# Substitutions in a minibinder against a DUF3168 domain-containing protein

Target, a DUF3168 domain-containing protein: MNASEIIYQTLSQIVDGKAYPLFVPESDSLSVPYLVYTPVSSVPVQTLDGISGDEWVRVQIDIYHSDYDVLLSLYNQAISALQNKISLKVFGTSNQSVDDGLYRMMFECEFWSKNQILPTAP

Starting binder, 70 residues: HHFPRHLSDRELQAFAEAFWLYEHGYPGGARLFRRYLRFMARYARDPRLQRFLRRNPDLRRAFRAFLADQ

The site on the target comprises a helical face (Ser4, Glu5, Tyr8, Gln9), strand residues including Tyr20, Pro21 and Thr38, an adjoining loop (Leu22, Phe23, Pro25, Glu26) and the tail from Ile117 to Pro122. The binder's first two helices face most of this surface, and its third meets the tail. All structures and outcomes here are computed, and none has been measured.

Each step modifies the template, meaning the best design so far. Substitutions are always in the binder, and target residues are identified as such.

## 1. Phe39Met and Arg55Trp

Checked in silico, Phe39Met with Arg55Trp looks like a large downgrade. In the template, Phe39 in helix 2 packs against target Phe23 and Pro25, and Arg55 in helix 3 against target Pro122. The variant cannot be placed reliably, and the loss of the ring cannot be separated from the added bulk at position 55.

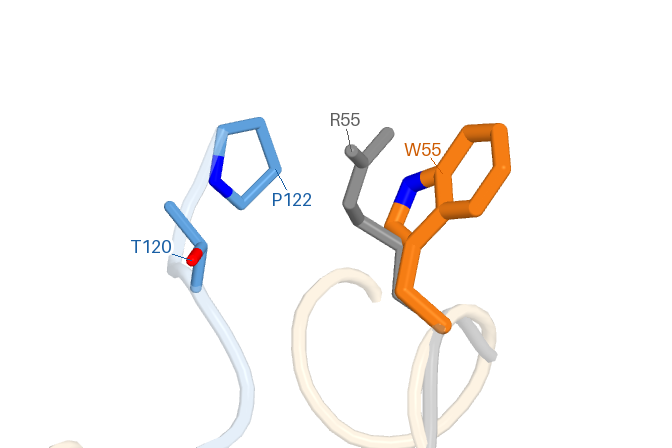
Arg55Trp, laid onto the template's pose, near target Thr120 and Pro122, with the old side chain gray, the new one orange and target residues blue. Here and below, any dashes link polar atoms that lie close in one sampled model; the text counts only contacts that most of the models share.

## 2. Asp9Pro and Ala14Met

Asp9Pro with Ala14Met is predicted to be a heavy loser for binding. In helix 1, Asp9 only grazes target Ala121, while Ala14 rests against target Leu22 and Phe23. No dependable pose emerges. Methionine may crowd that close approach, or proline may disturb the backbone.

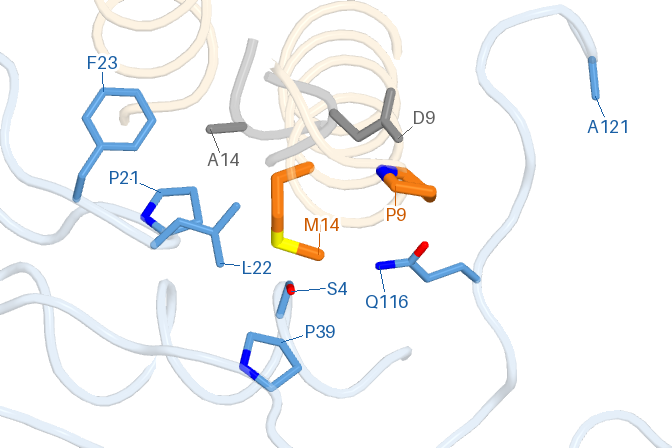
Ala14Met and Asp9Pro with target residues including Leu22, Phe23 and Ala121.

## 3. Glu17Asp and Leu32Gly

With Glu17Asp and Leu32Gly built in, the binder is expected to be a much looser partner. Glu17 in helix 1 hydrogen-bonds to target Ser4 and touches target Pro21, and Leu32 in helix 2 lies against target Tyr8 and Tyr20. The variant's placement is uncertain. Glycine removes a hydrophobic side chain, and both new residues are poor helix formers, so either could be responsible.

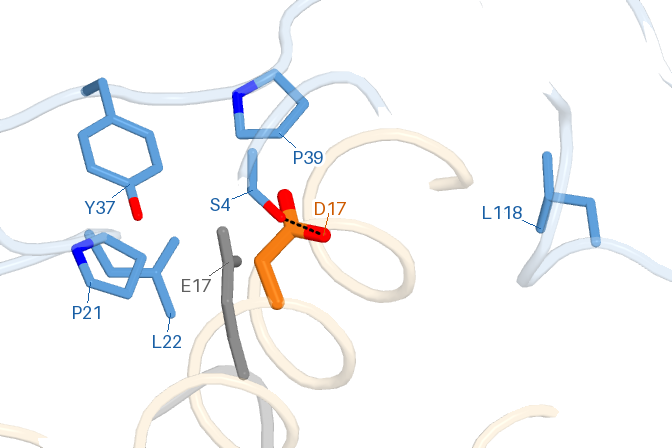
Glu17Asp near target Ser4, Pro21 and Tyr37.

## 4. Tyr36Phe

By the model's reckoning, the Tyr36Phe variant is a weaker binder than the template. Tyr36 in helix 2 contacts target Tyr20, Pro21, Phe23 and Pro25, and hydrogen-bonds to the backbone of target Pro21 and Phe23. Removing only its hydroxyl leaves the pose unresolved, which suggests that those bonds help anchor the helix.

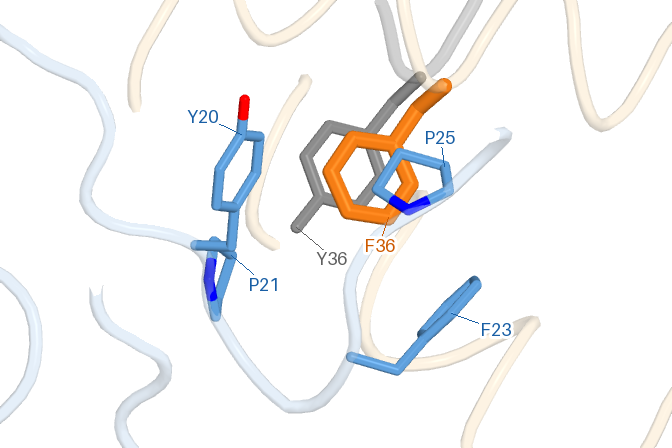
Tyr36Phe with target Tyr20, Pro21, Phe23 and Pro25.

## 5. Phe39Trp

For the binder carrying Phe39Trp, predicted association is disfavored relative to the template. No trustworthy pose shows how the larger ring sits. An indole may be too broad for the space that phenylalanine fills beside target Phe23 and Pro25.

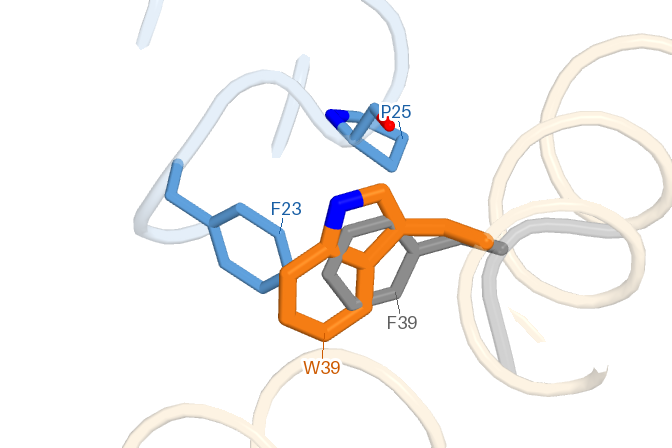
Phe39Trp beside target Phe23 and Pro25.

## 6. Glu17Gln

Glu17Gln leaves predicted affinity about as it is. Glutamine keeps the packing against target Ser4 and Pro21 but loses the hydrogen bond to the serine. Neither that bond nor the negative charge appears essential.

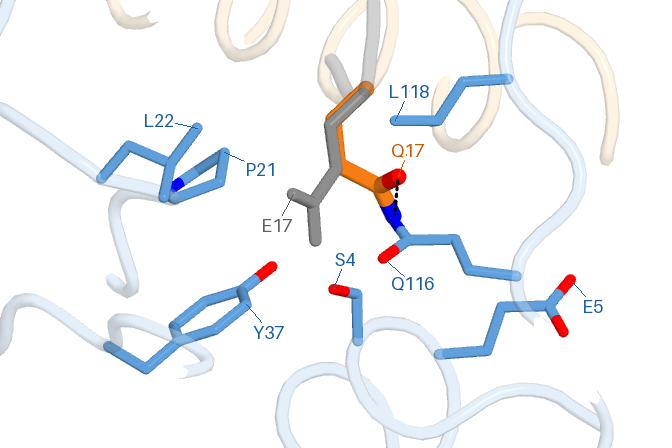
Glu17Gln with target residues including Ser4, Glu5 and Pro21.

## 7. Leu21Ala and Tyr36Trp

In silico, Leu21Ala with Tyr36Trp looks like a severe downgrade. Alanine shortens the helix 1 side chain that meets target Tyr8, and tryptophan lacks the hydroxyl suited to the target backbone at Pro21 and Phe23. With no settled pose, the blame cannot be divided.

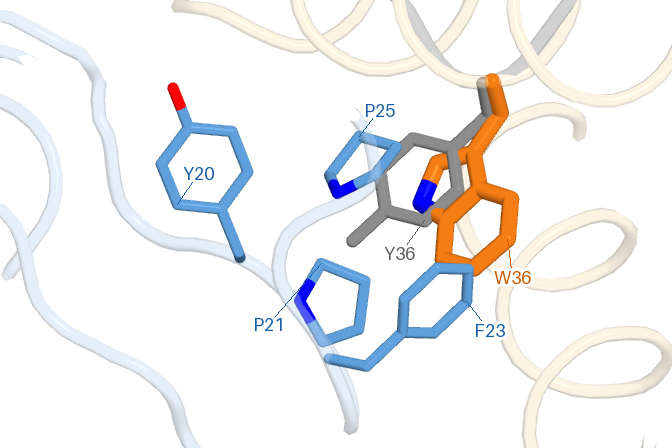
Tyr36Trp, laid onto the template's pose, with target Tyr20, Pro21, Phe23 and Pro25.

## 8. Glu17Ser

Glu17Ser comes out as a predicted loser for binding. The model cannot dock this variant with confidence, so the fate of the contacts with target Ser4 and Pro21 is unclear. Serine favors helices less than glutamate or glutamine does, which may unsettle helix 1.

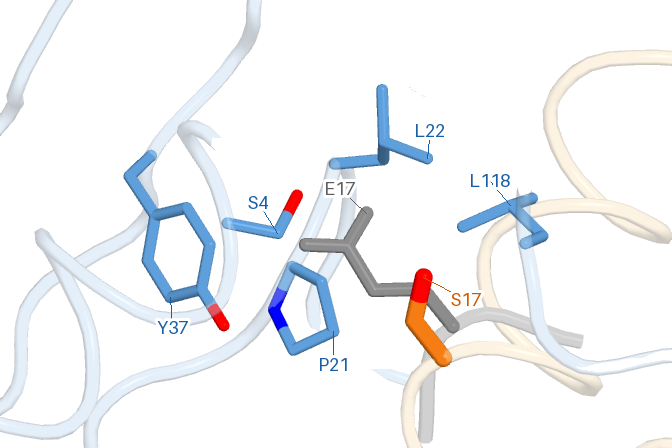
Glu17Ser near target Ser4, Pro21 and Leu22.

## 9. Trp20Phe and Arg35Tyr

If Trp20Phe and Arg35Tyr are introduced, the target is predicted to find the binder a far looser partner. Trp20 in helix 1 lies against target Asn2 and Glu5, and Arg35 in helix 2 against target Tyr20. The new complex is poorly defined. Both substitutions remove nitrogen donors near acidic parts of the target, but neither is tested alone.

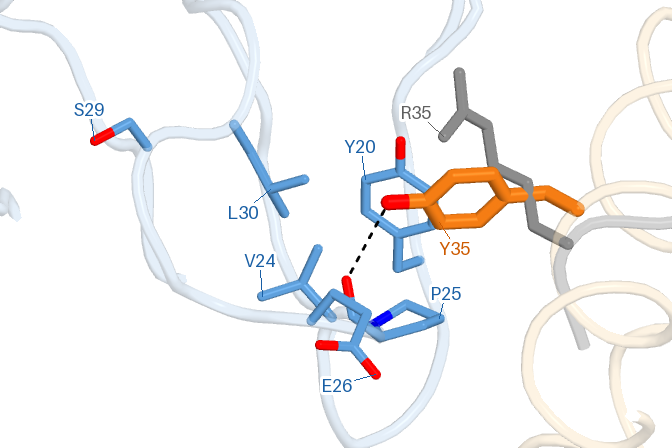
Arg35Tyr with target residues including Tyr20, Pro25 and Glu26.

## 10. Phe39Ala and Arg42Asn

The model rates the Phe39Ala and Arg42Asn variant a much weaker binder, and finds no reliable pose for it. Arg42 in helix 2 has no persistent target contact, whereas Phe39 covers target Phe23 and Pro25. Stripping away that ring is the likelier cause, though the pairing leaves this open.

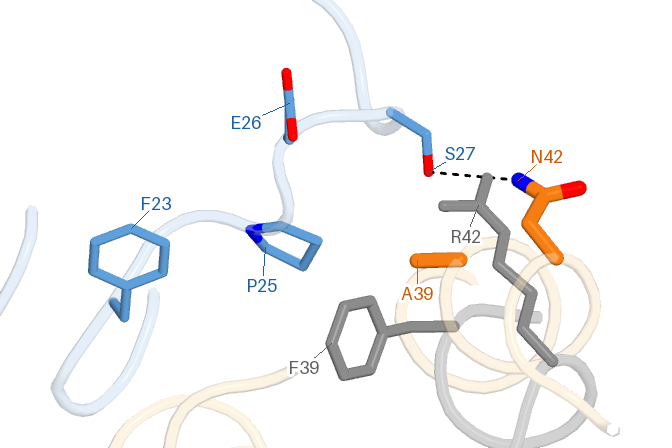
Phe39Ala and Arg42Asn with target Phe23, Pro25, Glu26 and Ser27.

## 11. Gly29Phe and Tyr36Trp

With Gly29Phe and Tyr36Trp, computed association is strongly disfavored. Gly29 in helix 2 just brushes target Tyr8, so a phenyl ring there may not fit, and position 36 again loses its hydroxyl. The pose is indeterminate. Both variants containing Trp36 fare badly, but each carries a second substitution.

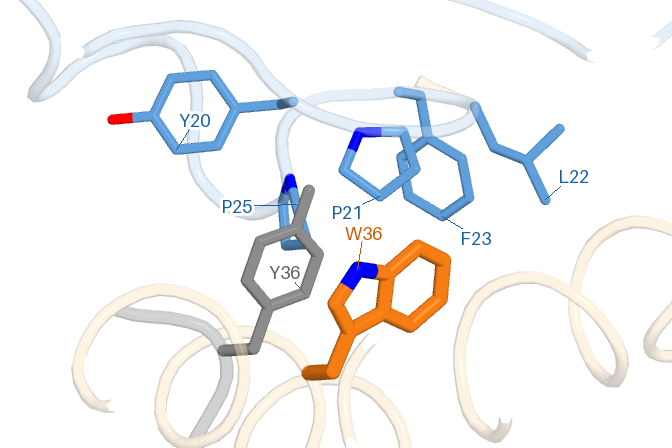
Tyr36Trp among target Tyr20, Pro21, Leu22, Phe23 and Pro25.

## 12. Gly29Ser and Phe39Leu

Gly29Ser with Phe39Leu greatly weakens predicted affinity, and no convincing pose is obtained. Leucine is hydrophobic but lacks a flat face to lay against target Phe23 and Pro25. A serine hydroxyl near target Tyr8 could also contribute.

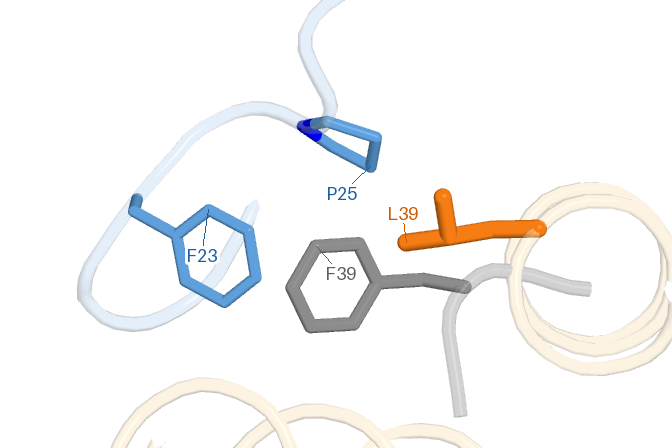
Phe39Leu beside target Phe23 and Pro25.

## 13. Glu17Ala

Checked in silico, Glu17Ala looks like a large upgrade, and the variant becomes the template. Alanine gives up target Ser4 and keeps target Pro21, while binder Trp20 gains a hydrogen bond to target Glu5.

Small size alone cannot explain this, since serine fares worse than glutamate. Plausibly, alanine supports the helix while sparing the cost of burying a polar group. Glutamine offers only the first benefit, and serine and aspartate offer neither.

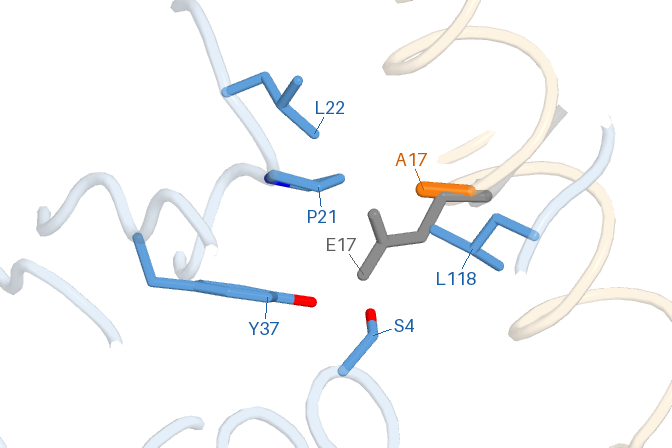
Glu17Ala near target Ser4, Pro21 and Tyr37.

## 14. Leu21Phe

Leu21Phe is a heavy loser for predicted binding. Leu21 now packs against target Glu5 and Tyr8, and phenylalanine keeps both and also reaches target Ser4. Binder Trp20 picks up target Pro119 but loses its hydrogen bond to target Glu5. The larger ring may push its neighbor out of position, so added contacts need not mean a better fit.

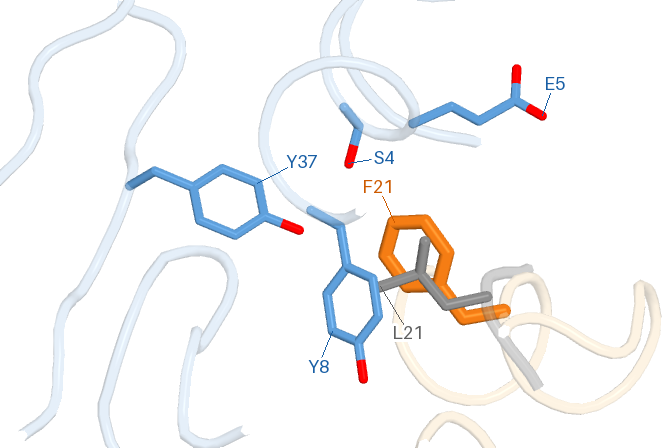
Leu21Phe with target Ser4, Glu5, Tyr8 and Tyr37.

## 15. Ala14Gly and Phe39Tyr

With Ala14Gly and Phe39Tyr built in, the binder is expected to be a tighter partner, and both are carried forward. Gly14 only skims target Pro21, Leu22 and Phe23, while Tyr39 preserves the ring packing against target Phe23 and Pro25. Elsewhere, binder Trp20 gains contact with target Ile117, and binder Asn56 regains target Pro119. Losing the methyl may let helix 1 settle differently, but neither substitution can be credited alone.

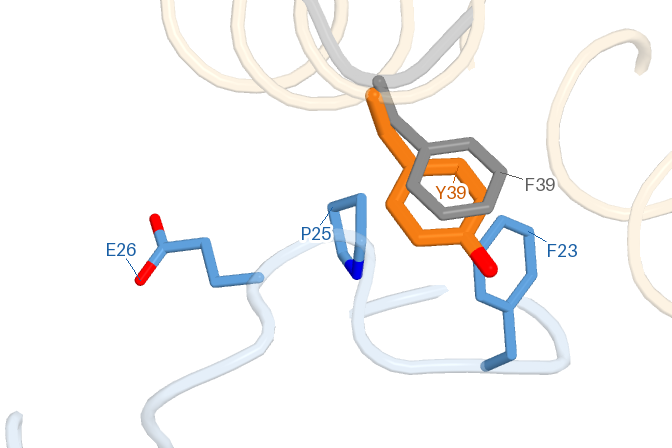
Phe39Tyr with target Phe23, Pro25 and Glu26.

## 16. Asn56Gln

By the model's reckoning, the Asn56Gln variant binds about as well as the template, which is retained. This loop residue still rests on target Pro119, and the longer amide adds a hydrogen bond to its backbone. The bond may gain little over hydrogen bonding with water.

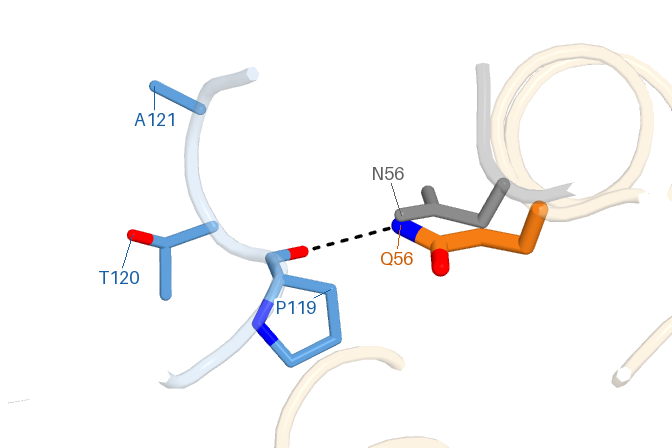
Asn56Gln beside target Pro119, Thr120 and Ala121.

## 17. Ala16Val and Asn56His

For the binder carrying Ala16Val and Asn56His, predicted association is on par with the template, and neither is kept. Ala16 in helix 1 and Asn56 both touch target Pro119, but their replacements make no steady target contact. Binder Gln13 also loses target Leu22, and binder Trp20 loses target Glu5. The contacts do not explain why these losses cost so little.

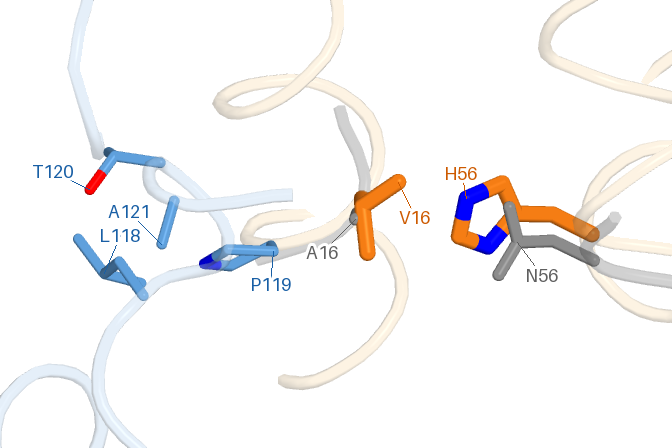
Ala16Val and Asn56His near target Leu118, Pro119, Thr120 and Ala121.

## 18. Pro4Leu and Gly29Ala

Pro4Leu with Gly29Ala improves predicted affinity, and the pair enters the template. Position 4, in the opening loop, has no lasting target contact before or after. Position 29 goes from grazing target Tyr8 to forming a backbone hydrogen bond with it. Alanine may steady helix 2 without the bulk of phenylalanine or the polarity of serine, although an indirect effect of Leu4 cannot be excluded.

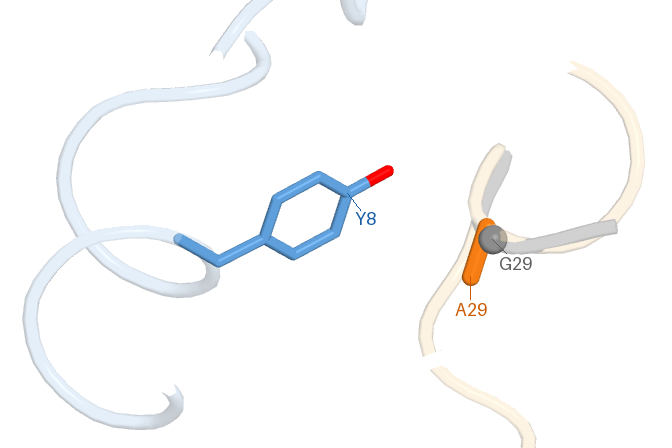
Gly29Ala beside target Tyr8.

## 19. Trp20Arg

In silico, Trp20Arg looks like a wash and is not adopted. Arginine replaces the hydrogen bond to target Glu5 with a salt bridge and loses the packing against target Ile117, while binder His24 gains a hydrogen bond to target Glu5. The polar gains may offset the lost hydrophobic contact.

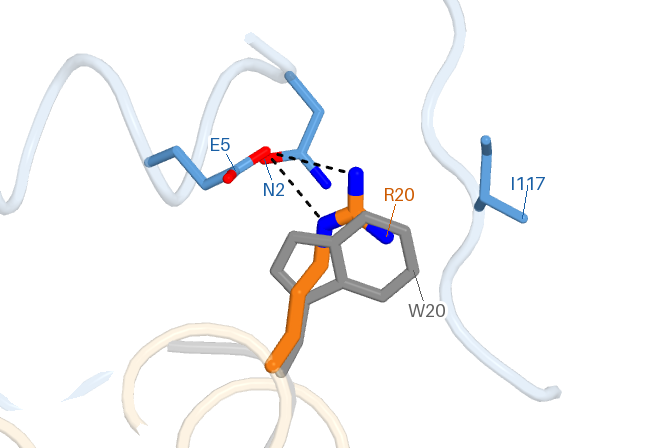
Trp20Arg with target Asn2, Glu5 and Ile117.

## The final design

The best design is that of step 18, carrying Pro4Leu, Ala14Gly, Glu17Ala, Gly29Ala and Phe39Tyr. It is predicted to bind far better than the starting binder, with a confidently modelled interface.

Final sequence: HHFLRHLSDRELQGFAAAFWLYEHGYPGAARLFRRYLRYMARYARDPRLQRFLRRNPDLRRAFRAFLADQ

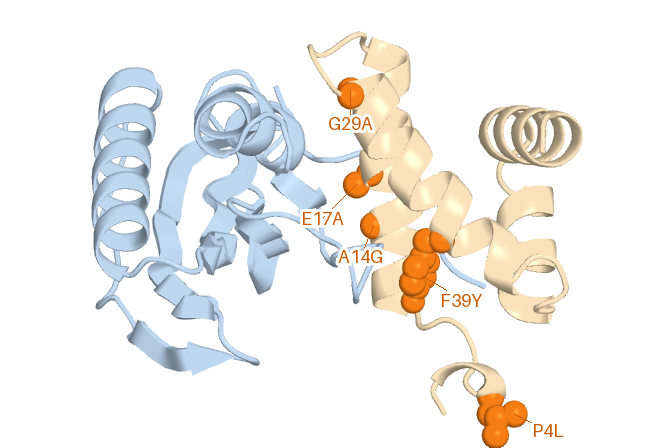
The final complex, with the target pale blue, the binder pale orange and side chains that differ from the start as orange spheres.

## What the target wants

The predictions favor an aromatic pair on binder helix 2. Tyr36 supplies packing and hydrogen bonds to the target backbone at Pro21 and Phe23, while phenylalanine or tyrosine at position 39 covers target Phe23 and Pro25. Small residues suit the close approaches: alanine at 17 above all, with glycine at 14 and alanine at 29 supported only as members of pairs.

Binder Leu21, Tyr26 and Leu32 surround target Tyr8, and position 20 accepts tryptophan or arginine as a donor to target Glu5. In the final model, binder Arg10 hydrogen-bonds to target Leu22 and Thr38, and binder Arg35 and Arg38 form salt bridges with target Glu26, though none is tested singly. Contacts with the target's tail around Pro119 appear more forgiving.

The predictions argue against removing the hydroxyl at 36, enlarging 21 to phenylalanine or 39 to tryptophan, and placing serine at 17. Nonaromatic residues at 39 and bulky ones at 14 or 29 also look unfavorable, on the weaker evidence of paired substitutions.